# Editing a nanobody against a bacterial 2Fe-2S ferredoxin

The target, a bacterial 2Fe-2S ferredoxin: MKAINITFTFQDGQPDQTHVAAEGESVLDVALNNNIQLQHNCGGVCGCSTCHVYIEQGENDLPEISDAEEDFIDRAENPRINSRLACQCVVQGGTSDLVVRIPPQHFLGH

The starting nanobody, numbered sequentially rather than by an antibody scheme: QVQLQESGGGLVQPGGSLRLSCAASGTILSDFVNGWYRQAPGKERELVASIIANDKAFYAESVEGRFTISRDNVKNTLYLQMNSLKPEDTAMYYCRDHFYDSWGQGTQVTVSS

Predicted structure:
């Protein structure tokens, strides 16, 4: 009961990928460990909101969004009601698999 | 600029205890997910424990029941209490602030008789 599947879908048209996540890992960790490009760390740039994703399925098994995370999401490109920061989405060992959509990635200096 | 400084590592006998500390500046640890990771020689870095904004904690199976992650919001410091230490816990231990993806320099824990 401590592992779930995360399916990553990509707005840029890359094929879906499914990977196993353990309880306590973040969505960001799972992405990076499986070589999925997801902009992360602010690099000292305030408000970069760099690990922005959309949770298409399984949000109830993730921690509630905090006020701090919510403030940074307001600064993300195209925020939506299901926007989260992947670094804050820690797998809680629920029974629901996650579907996470990766927006287009911009790799200009942070 | 985020800076994380670990301390509290050392040499301890099996069954012993250690408490690791991670002092932070440039971030507010309690606003974000933080974690402790470890890396033994020749192995990949692995998650040990994580803590989310409401102080709920998660543990790797290998340490559950023995280790406790916590933080002191006044001191802006993350802790890892390690009890019932085993030789397989020997590793360099790192703290991380997940939002800034910032890591400390690490503190060595060695468990041997």
């Amino acid at each position: 009961m401590k592992a779930i599947n995360i399916t990553f879908t990509f707005q840029d048209g890359q094929p879906d990928q499914t990977h196993v996540a353990a309880e306590g890992e973040s969505v960001l960790d799972v992405a990076l460990n499986n070589n999925i490009q997801l902009q992360h760390n602010c690099g000292g740039v305030c408000g970069c909101s760099t690990c922005h994703v959309y949770i298409e399925q399984g949000e109830n098994d993730l921690p509630e969004i905090s006020d701090a995370e919510e403030d940074f999401i307001d600064r993300a490109e195209n925020p939506r009601i299901n926007s989260r920061l992947a670094c804050q989405c820690v797998v809680q060992g629920g029974t629901s698999d996650l579907v996470v959509r990766i927006p287009p990635q911009h790799f200009l200096g942070h | 600029q985020v800076q994380l400084q670990e301390s509290g590592g050392g040499l301890v006998q099996p069954g012993g205890s250690l408490r690791l500390s991670c002092a932070a500046s440039g971030t507010i640890l309690s606003d974000f997910v933080n974690g402790w990771y470890r890396q033994a020689p020749g192995k990949e870095r692995e998650l040990v424990a994580s803590i989310i904004a409401n102080d709920k904690a998660f543990y790797a199976e290998s340490v559950e029941g023995r280790f406790t992650i916590s933080r002191d919001n006044v001191k802006n410091t993350l802790y890892l209490q390690m009890n019932s230490l085993k030789p397989e816990d020997t590793a360099m231990y790192y703290c991380r602030d997940h939002f800034y993806d910032s890591w400390g320099q690490g503190t060595q824990v060695t468990v041997s008789s």

Every structure and effect on binding here was computed, not measured, and reflects how a prediction model judged the interface.

## 1. Position 100

The outcome of serine in place of Tyr100, in the binder's CDR3, was a complex of about the same predicted stability. Tyrosine had only grazed the target's Asn41, and serine did likewise, so the ring apparently contributed little. Elsewhere, binder Phe32 gained contact with target Ala68, while binder Glu61 and Glu64 let go of target Lys2. The starting design remained the template for further edits.

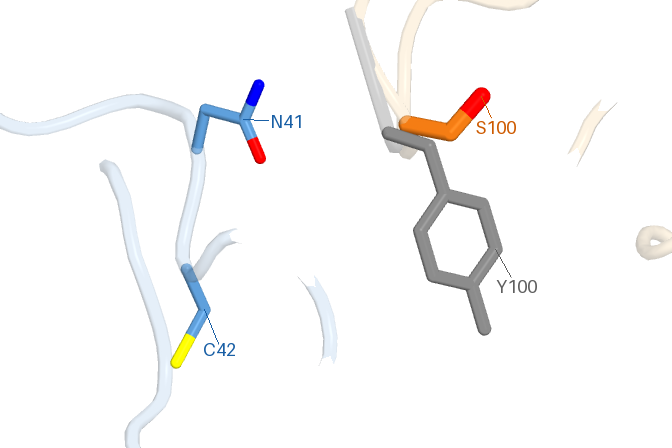
Serine in place of Tyr100 near target Asn41 and Cys42, with the old side chain gray, the new one orange and target residues blue. In every panel, a dashed line is a polar contact in that particular model; a bond that most other predictions lack is treated as absent in the text.

## 2. Positions 32, 33 and 101

With asparagine in place of Phe32 and serine in place of Val33 in CDR1, plus glutamate in place of Asp101 in CDR3, predicted affinity fell sharply. No reliable pose emerged. In the template, the CDR1 pair had covered the target's Phe72, Gln88 and Val90, and Asp101 had hydrogen-bonded to its His40. Losing nonpolar surface was a plausible cause, though no edit was tested alone.

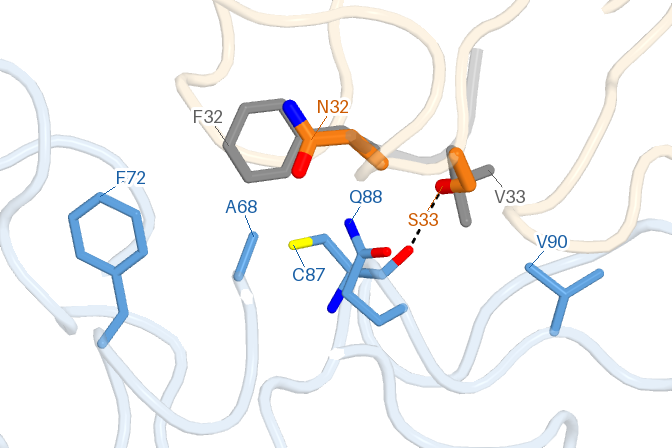
Serine in place of Val33 and asparagine in place of Phe32, with target Phe72, Gln88 and Val90.

## 3. Position 99

The predicted effect of leucine in place of Phe99, in CDR3, was detrimental. The ring had rested against the target's Phe72, Leu85 and Cys87, and without it the binder could not be placed with confidence. Leucine is also hydrophobic, so this patch probably needed the size or flat face of an aromatic ring. Phe99 stayed.

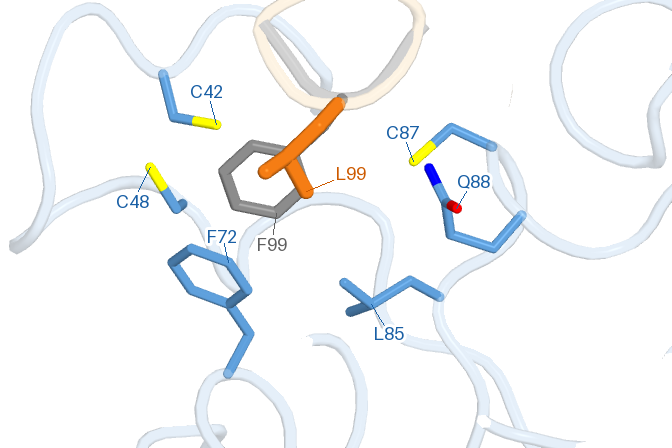
Leucine in place of Phe99, with target Phe72, Leu85 and Cys87.

## 4. Position 58

Tyrosine in place of Phe58, in CDR2, was judged a gain in predicted binding. Phenylalanine had lain against the target's Glu23, Gly24, Val90 and Gln92. Tyrosine packed against Glu23, Gln92 and Gly93, and hydrogen-bonded to Glu23 and the Gly93 backbone. Its hydroxyl likely suited these polar loops.

The pose also shifted. Binder Asp31 gained a backbone hydrogen bond to target Ser66, binder Tyr37 traded its bond with target Asp29 for one to the Gly24 backbone, and binder Ser50 lost its own bond to that backbone. This variant became the template.

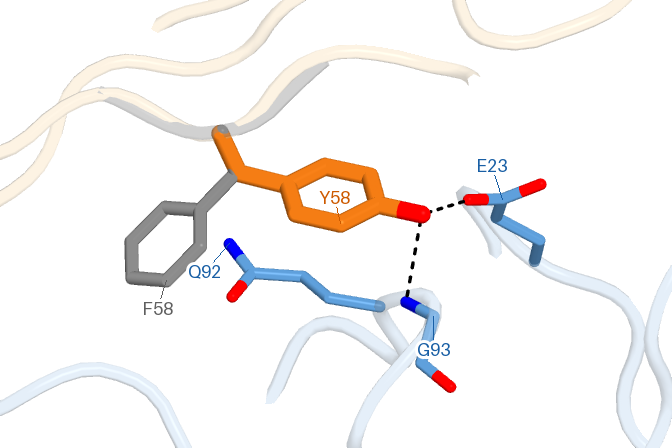
Tyrosine in place of Phe58, with the old binder laid onto the new pose beside target Glu23, Gln92 and Gly93.

## 5. Position 50

Following the introduction of tyrosine in place of Ser50, in CDR2, the modelled complex was far less stable. Serine had hydrogen-bonded to the target's Gln92. Tyrosine kept that bond and added packing against Pro63 and Val90, so the contacts alone did not explain the loss. The pose moved, however, suggesting that the ring fitted only by displacing the binder. The edit was dropped.

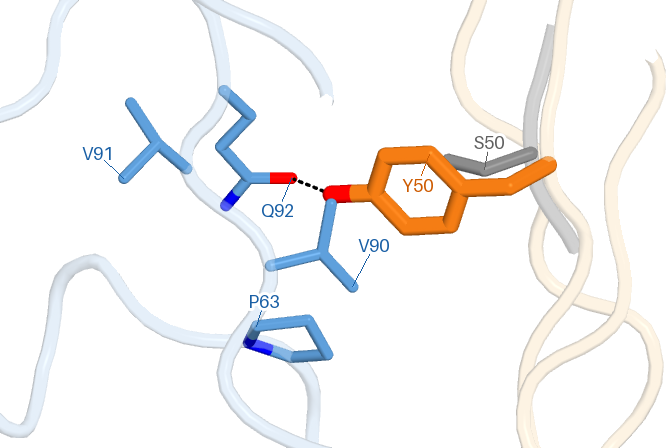
Tyrosine in place of Ser50, with target Pro63, Val90 and Gln92.

## 6. Positions 32, 50 and 100

With tyrosine in place of both Phe32 and Ser50, and glutamate in place of Tyr100, the target was predicted to be engaged far worse than by the template. No dependable pose remained. Phe32 had contacted the target's Ala68, Phe72 and Gln88, Ser50 its Gln92, and Tyr100, in this template, its Gly43 and Gly44. Tyr50 had already been costly alone, so little could be concluded about the other edits.

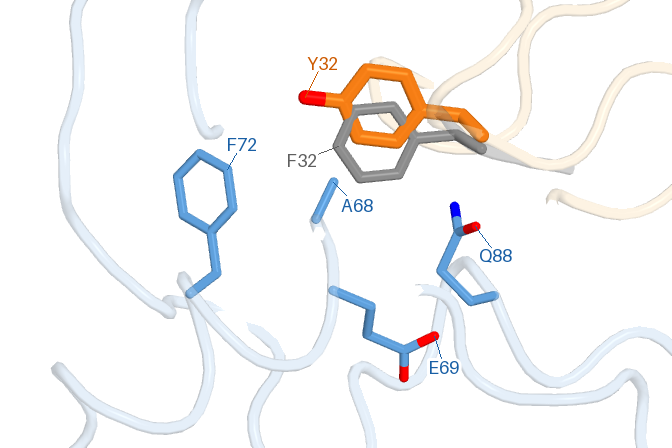
Tyrosine in place of Phe32, laid onto the template's pose near target Ala68, Glu69, Phe72 and Gln88.

## 7. Positions 32 and 50

Tryptophan in place of Phe32, together with threonine in place of Ser50, stabilized the predicted complex. Tryptophan kept the contacts with the target's Ala68, Phe72 and Gln88 and also reached Glu69, while threonine preserved the hydrogen bond to Gln92. The broader ring may have covered this helical surface more fully, but its share of the gain was not isolated. Both edits entered the template.

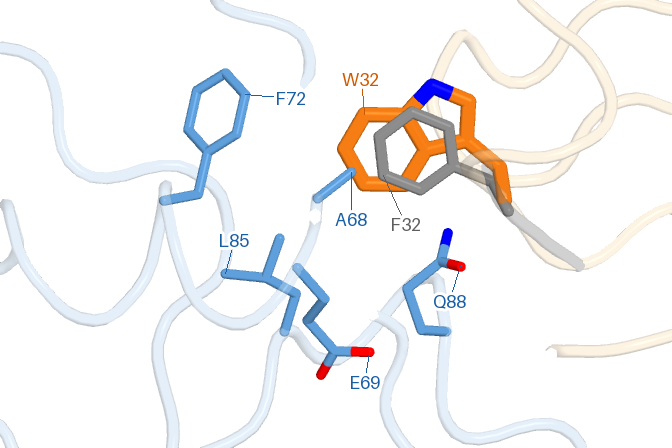
Tryptophan in place of Phe32, with target Ala68, Glu69, Phe72 and Gln88.

## 8. Positions 58, 96 and 99

Given aspartate in place of Tyr58, phenylalanine in place of Arg96 and tyrosine in place of Phe99, expected affinity dropped steeply. The binder's position became uncertain. Tyr58 had leaned on the target's Gln92, Arg96 in CDR3 had formed a salt bridge with its Asp29, and Phe99 had met its Phe72 and Leu85. Removing a positive charge and adding a negative one probably sat badly with this acidic target, though any of the edits could have been responsible.

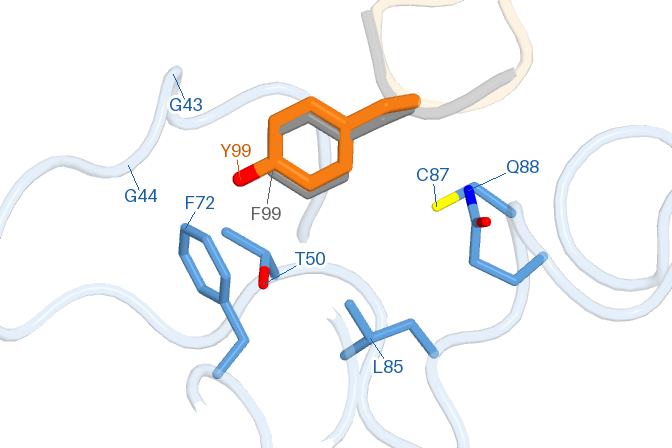
Tyrosine in place of Phe99, laid onto the template's pose near target Phe72, Leu85 and Cys87.

## 9. Positions 33 and 99

The effect of tyrosine in place of Val33 and isoleucine in place of Phe99 was predicted to be strongly detrimental. No trustworthy pose was found. Val33 had packed against the target's Gln88 and made a backbone hydrogen bond to it, while Phe99 had covered its Phe72 and Leu85. The loss of the ring echoed the leucine variant, but this pair could not separate the two edits.

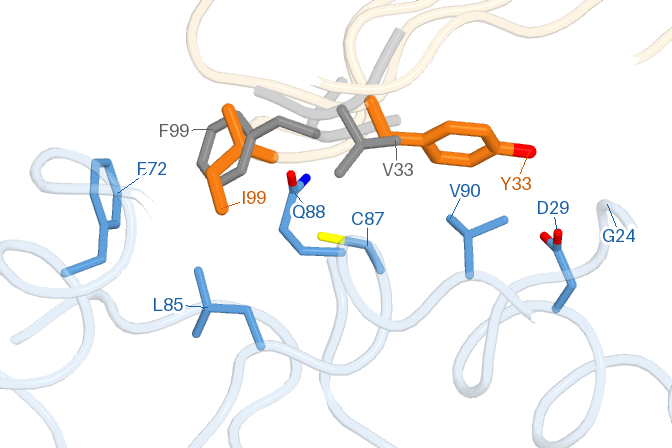
Isoleucine in place of Phe99 and tyrosine in place of Val33, with target Phe72, Leu85, Gln88 and Val90.

## 10. Positions 33, 99 and 101

Tyrosine in place of Val33, isoleucine in place of Phe99 and proline in place of Asp101 drew the verdict of a large predicted loss. Asp101 had sat near the target's like-charged Asp29, so removing its charge might have eased repulsion. Any such relief did not rescue the other two edits, and the pose stayed unresolved. The template was kept.

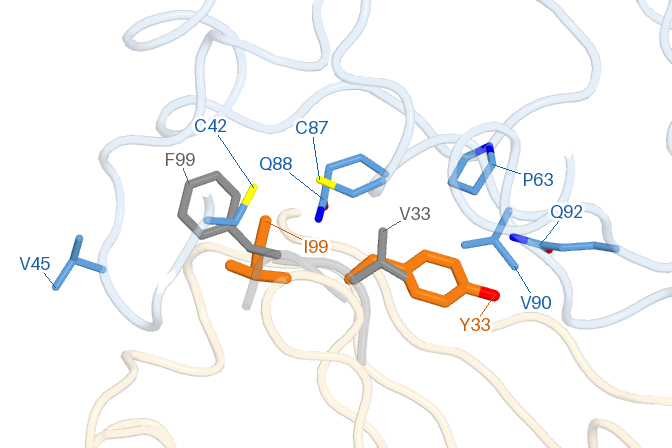
Tyrosine in place of Val33 and isoleucine in place of Phe99, with target Pro63, Cys87, Gln88 and Val90.

## 11. Positions 58, 99 and 100

After glycine went in place of Tyr58, arginine in place of Phe99 and leucine in place of Tyr100, the computed complex was much less stable. It had no convincing pose. Tyr100 had only brushed the target's Asn41, but glycine removed the ring that met its Gln92, and arginine brought a charge to the spot beside its nonpolar Phe72 and Leu85. Either of those changes could plausibly have undone the fit.

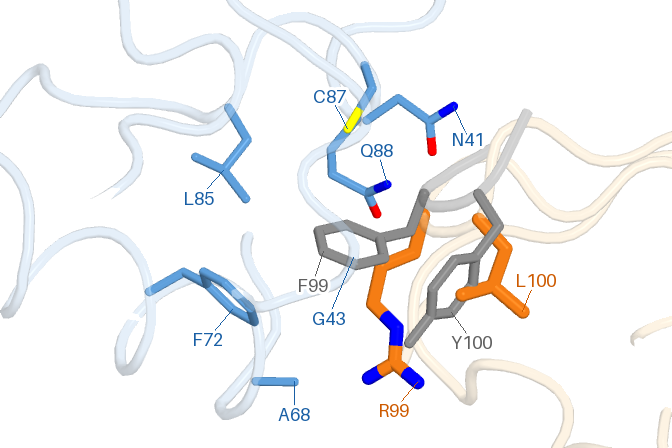
Arginine in place of Phe99 and leucine in place of Tyr100, laid onto the template's pose near target Asn41, Phe72 and Leu85.

## 12. Positions 32, 50 and 53

With valine in place of Trp32, glutamine in place of Thr50 and tryptophan in place of Ala53, the binder was expected to engage the target far worse than the template did. It could not be positioned reliably. Valine gave up the broad ring over the target's Ala68, Glu69, Phe72 and Gln88. In CDR2, larger side chains replaced small ones facing its Gln92 and Ser66. Lost packing, crowding or both may have been at work.

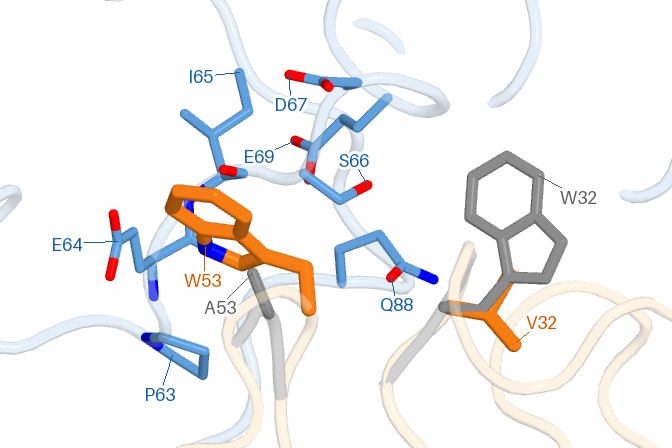
Tryptophan in place of Ala53 and valine in place of Trp32, laid onto the template's pose near target Ser66, Glu69 and Gln88.

## 13. Positions 33 and 52

Tyrosine in place of Val33, with threonine in place of Ile52 in CDR2, greatly destabilized the predicted complex. Val33 had contacted the target's Gln88, and Ile52 its Pro63 and Glu64. One side chain grew and the other shrank, but with no credible pose to inspect, the cause was unclear. The template, which still carried Thr50, was retained.

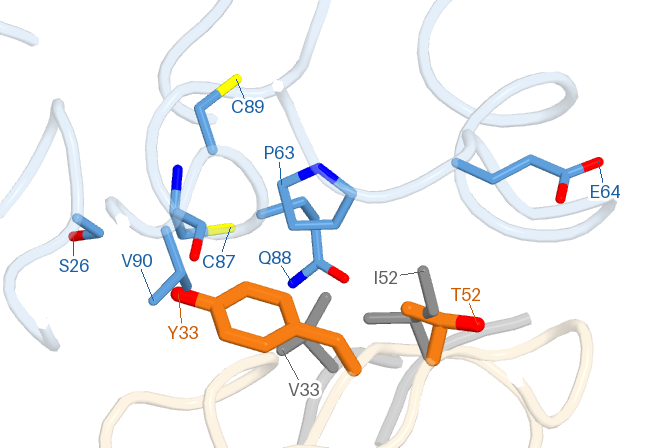
Tyrosine in place of Val33 and threonine in place of Ile52, laid onto the template's pose near target Pro63, Glu64 and Gln88.

## 14. Position 99

With isoleucine in place of Phe99 as the only edit, predicted affinity decreased greatly. The pose was again indeterminate. Like leucine, this branched side chain apparently could not stand in for a flat ring against the target's Phe72 and Leu85. The edit was thus enough by itself to account for the losses in variants 9 and 10.

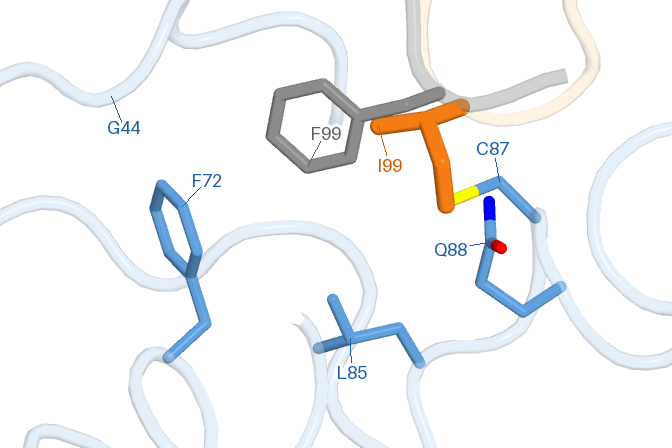
Isoleucine in place of Phe99, laid onto the template's pose near target Phe72, Leu85 and Cys87.

## 15. Position 31

The computed effect of valine in place of Asp31, in CDR1, was severely detrimental. Aspartate had touched the target's Ala68 and made a backbone hydrogen bond to its Ser66, and the variant gave no clear pose. Valine could in principle make a backbone bond too, so the contacts did not fully explain this. Its branching may have disturbed the loop's shape. Asp31 stayed.

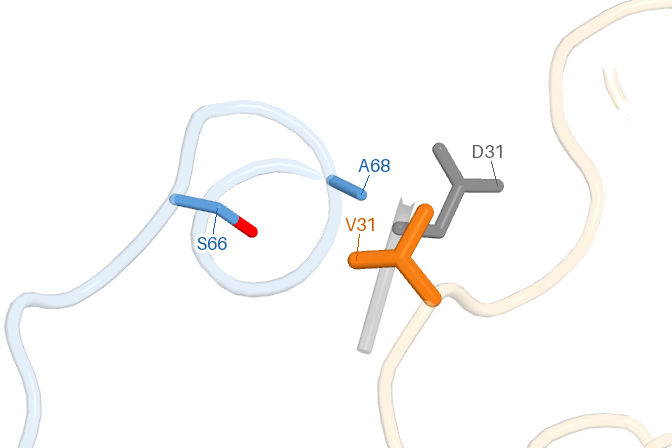
Valine in place of Asp31, with target Ser66 and Ala68.

## 16. Positions 33, 50 and 52

Tyrosine in place of Val33, serine in place of Thr50 and threonine in place of Ile52 were together judged a predicted gain. Tyr33 kept the backbone hydrogen bond to the target's Gln88, packed against its Pro63, Val90 and Gln92, and hydrogen-bonded to Gln92. Ser50 and Thr52 only grazed Gln92 and Pro63, respectively, and binder Ala53 lost contact with target Ser66.

This variant differed from variant 13 only at position 50, so one methyl group separated a large predicted loss from a gain. Serine probably left room for Tyr33 to take over the contacts with Pro63 and Gln92. All three edits were kept.

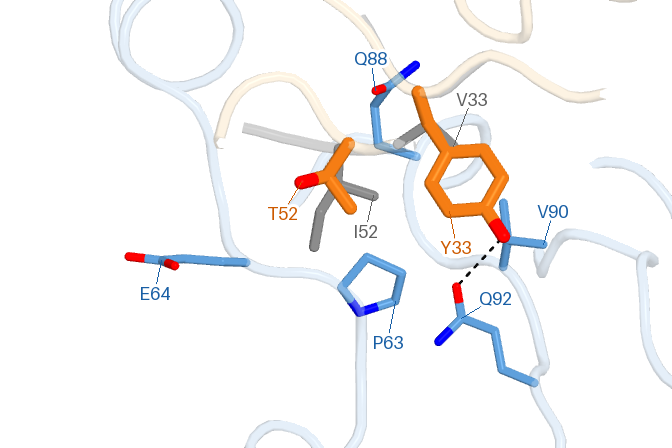
Tyrosine in place of Val33 and threonine in place of Ile52, with target Pro63, Gln88, Val90 and Gln92.

## What the predictions favor

Variant 16 was the best design overall, with a confidently modelled interface and far better predicted binding than the start. It differed from the start by Trp32, Tyr33, Thr52 and Tyr58, with position 50 back at serine.

The final sequence: QVQLQESGGGLVQPGGSLRLSCAASGTILSDWYNGWYRQAPGKERELVASITANDKAYYAESVEGRFTISRDNVKNTLYLQMNSLKPEDTAMYYCRDHFYDSWGQGTQVTVSS

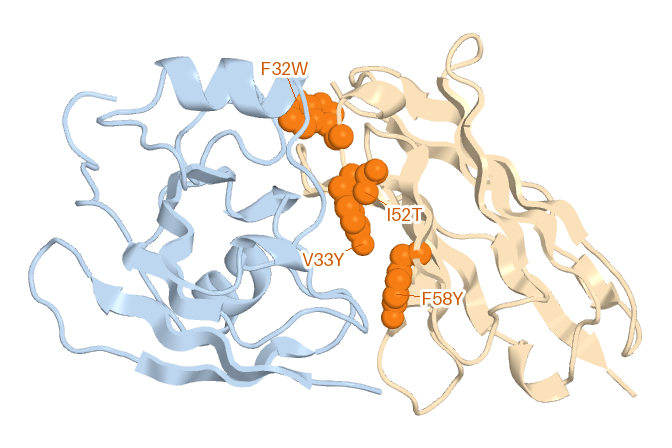
The whole final complex, with the target pale blue, the binder pale orange and side chains that differ from the start as orange spheres.

The predictions favored aromatic side chains at four binder positions. Phe99 covered the target's Phe72 and Leu85, and Trp32 spread from its Ala68 and Glu69 to Phe72 and Gln88. Tyrosine suited places that offered both packing and hydrogen bonds: position 33 against target Pro63, Val90 and Gln92, and position 58 against target Glu23, Gln92 and Gly93.

Around these rings, the models favored keeping binder Asp31 beside target Ser66, and retained the salt bridge from binder Arg96 to target Asp29, although Arg96 was never edited alone. The ring of binder Tyr100 appeared dispensable in the starting design.

They disfavored aliphatic replacements for Phe99, valine at position 31 and a bulky side chain at position 50. With Tyr33 and Thr52 present, even threonine at position 50 was disfavored, so these binder positions were best chosen together, with small side chains flanking the large ring.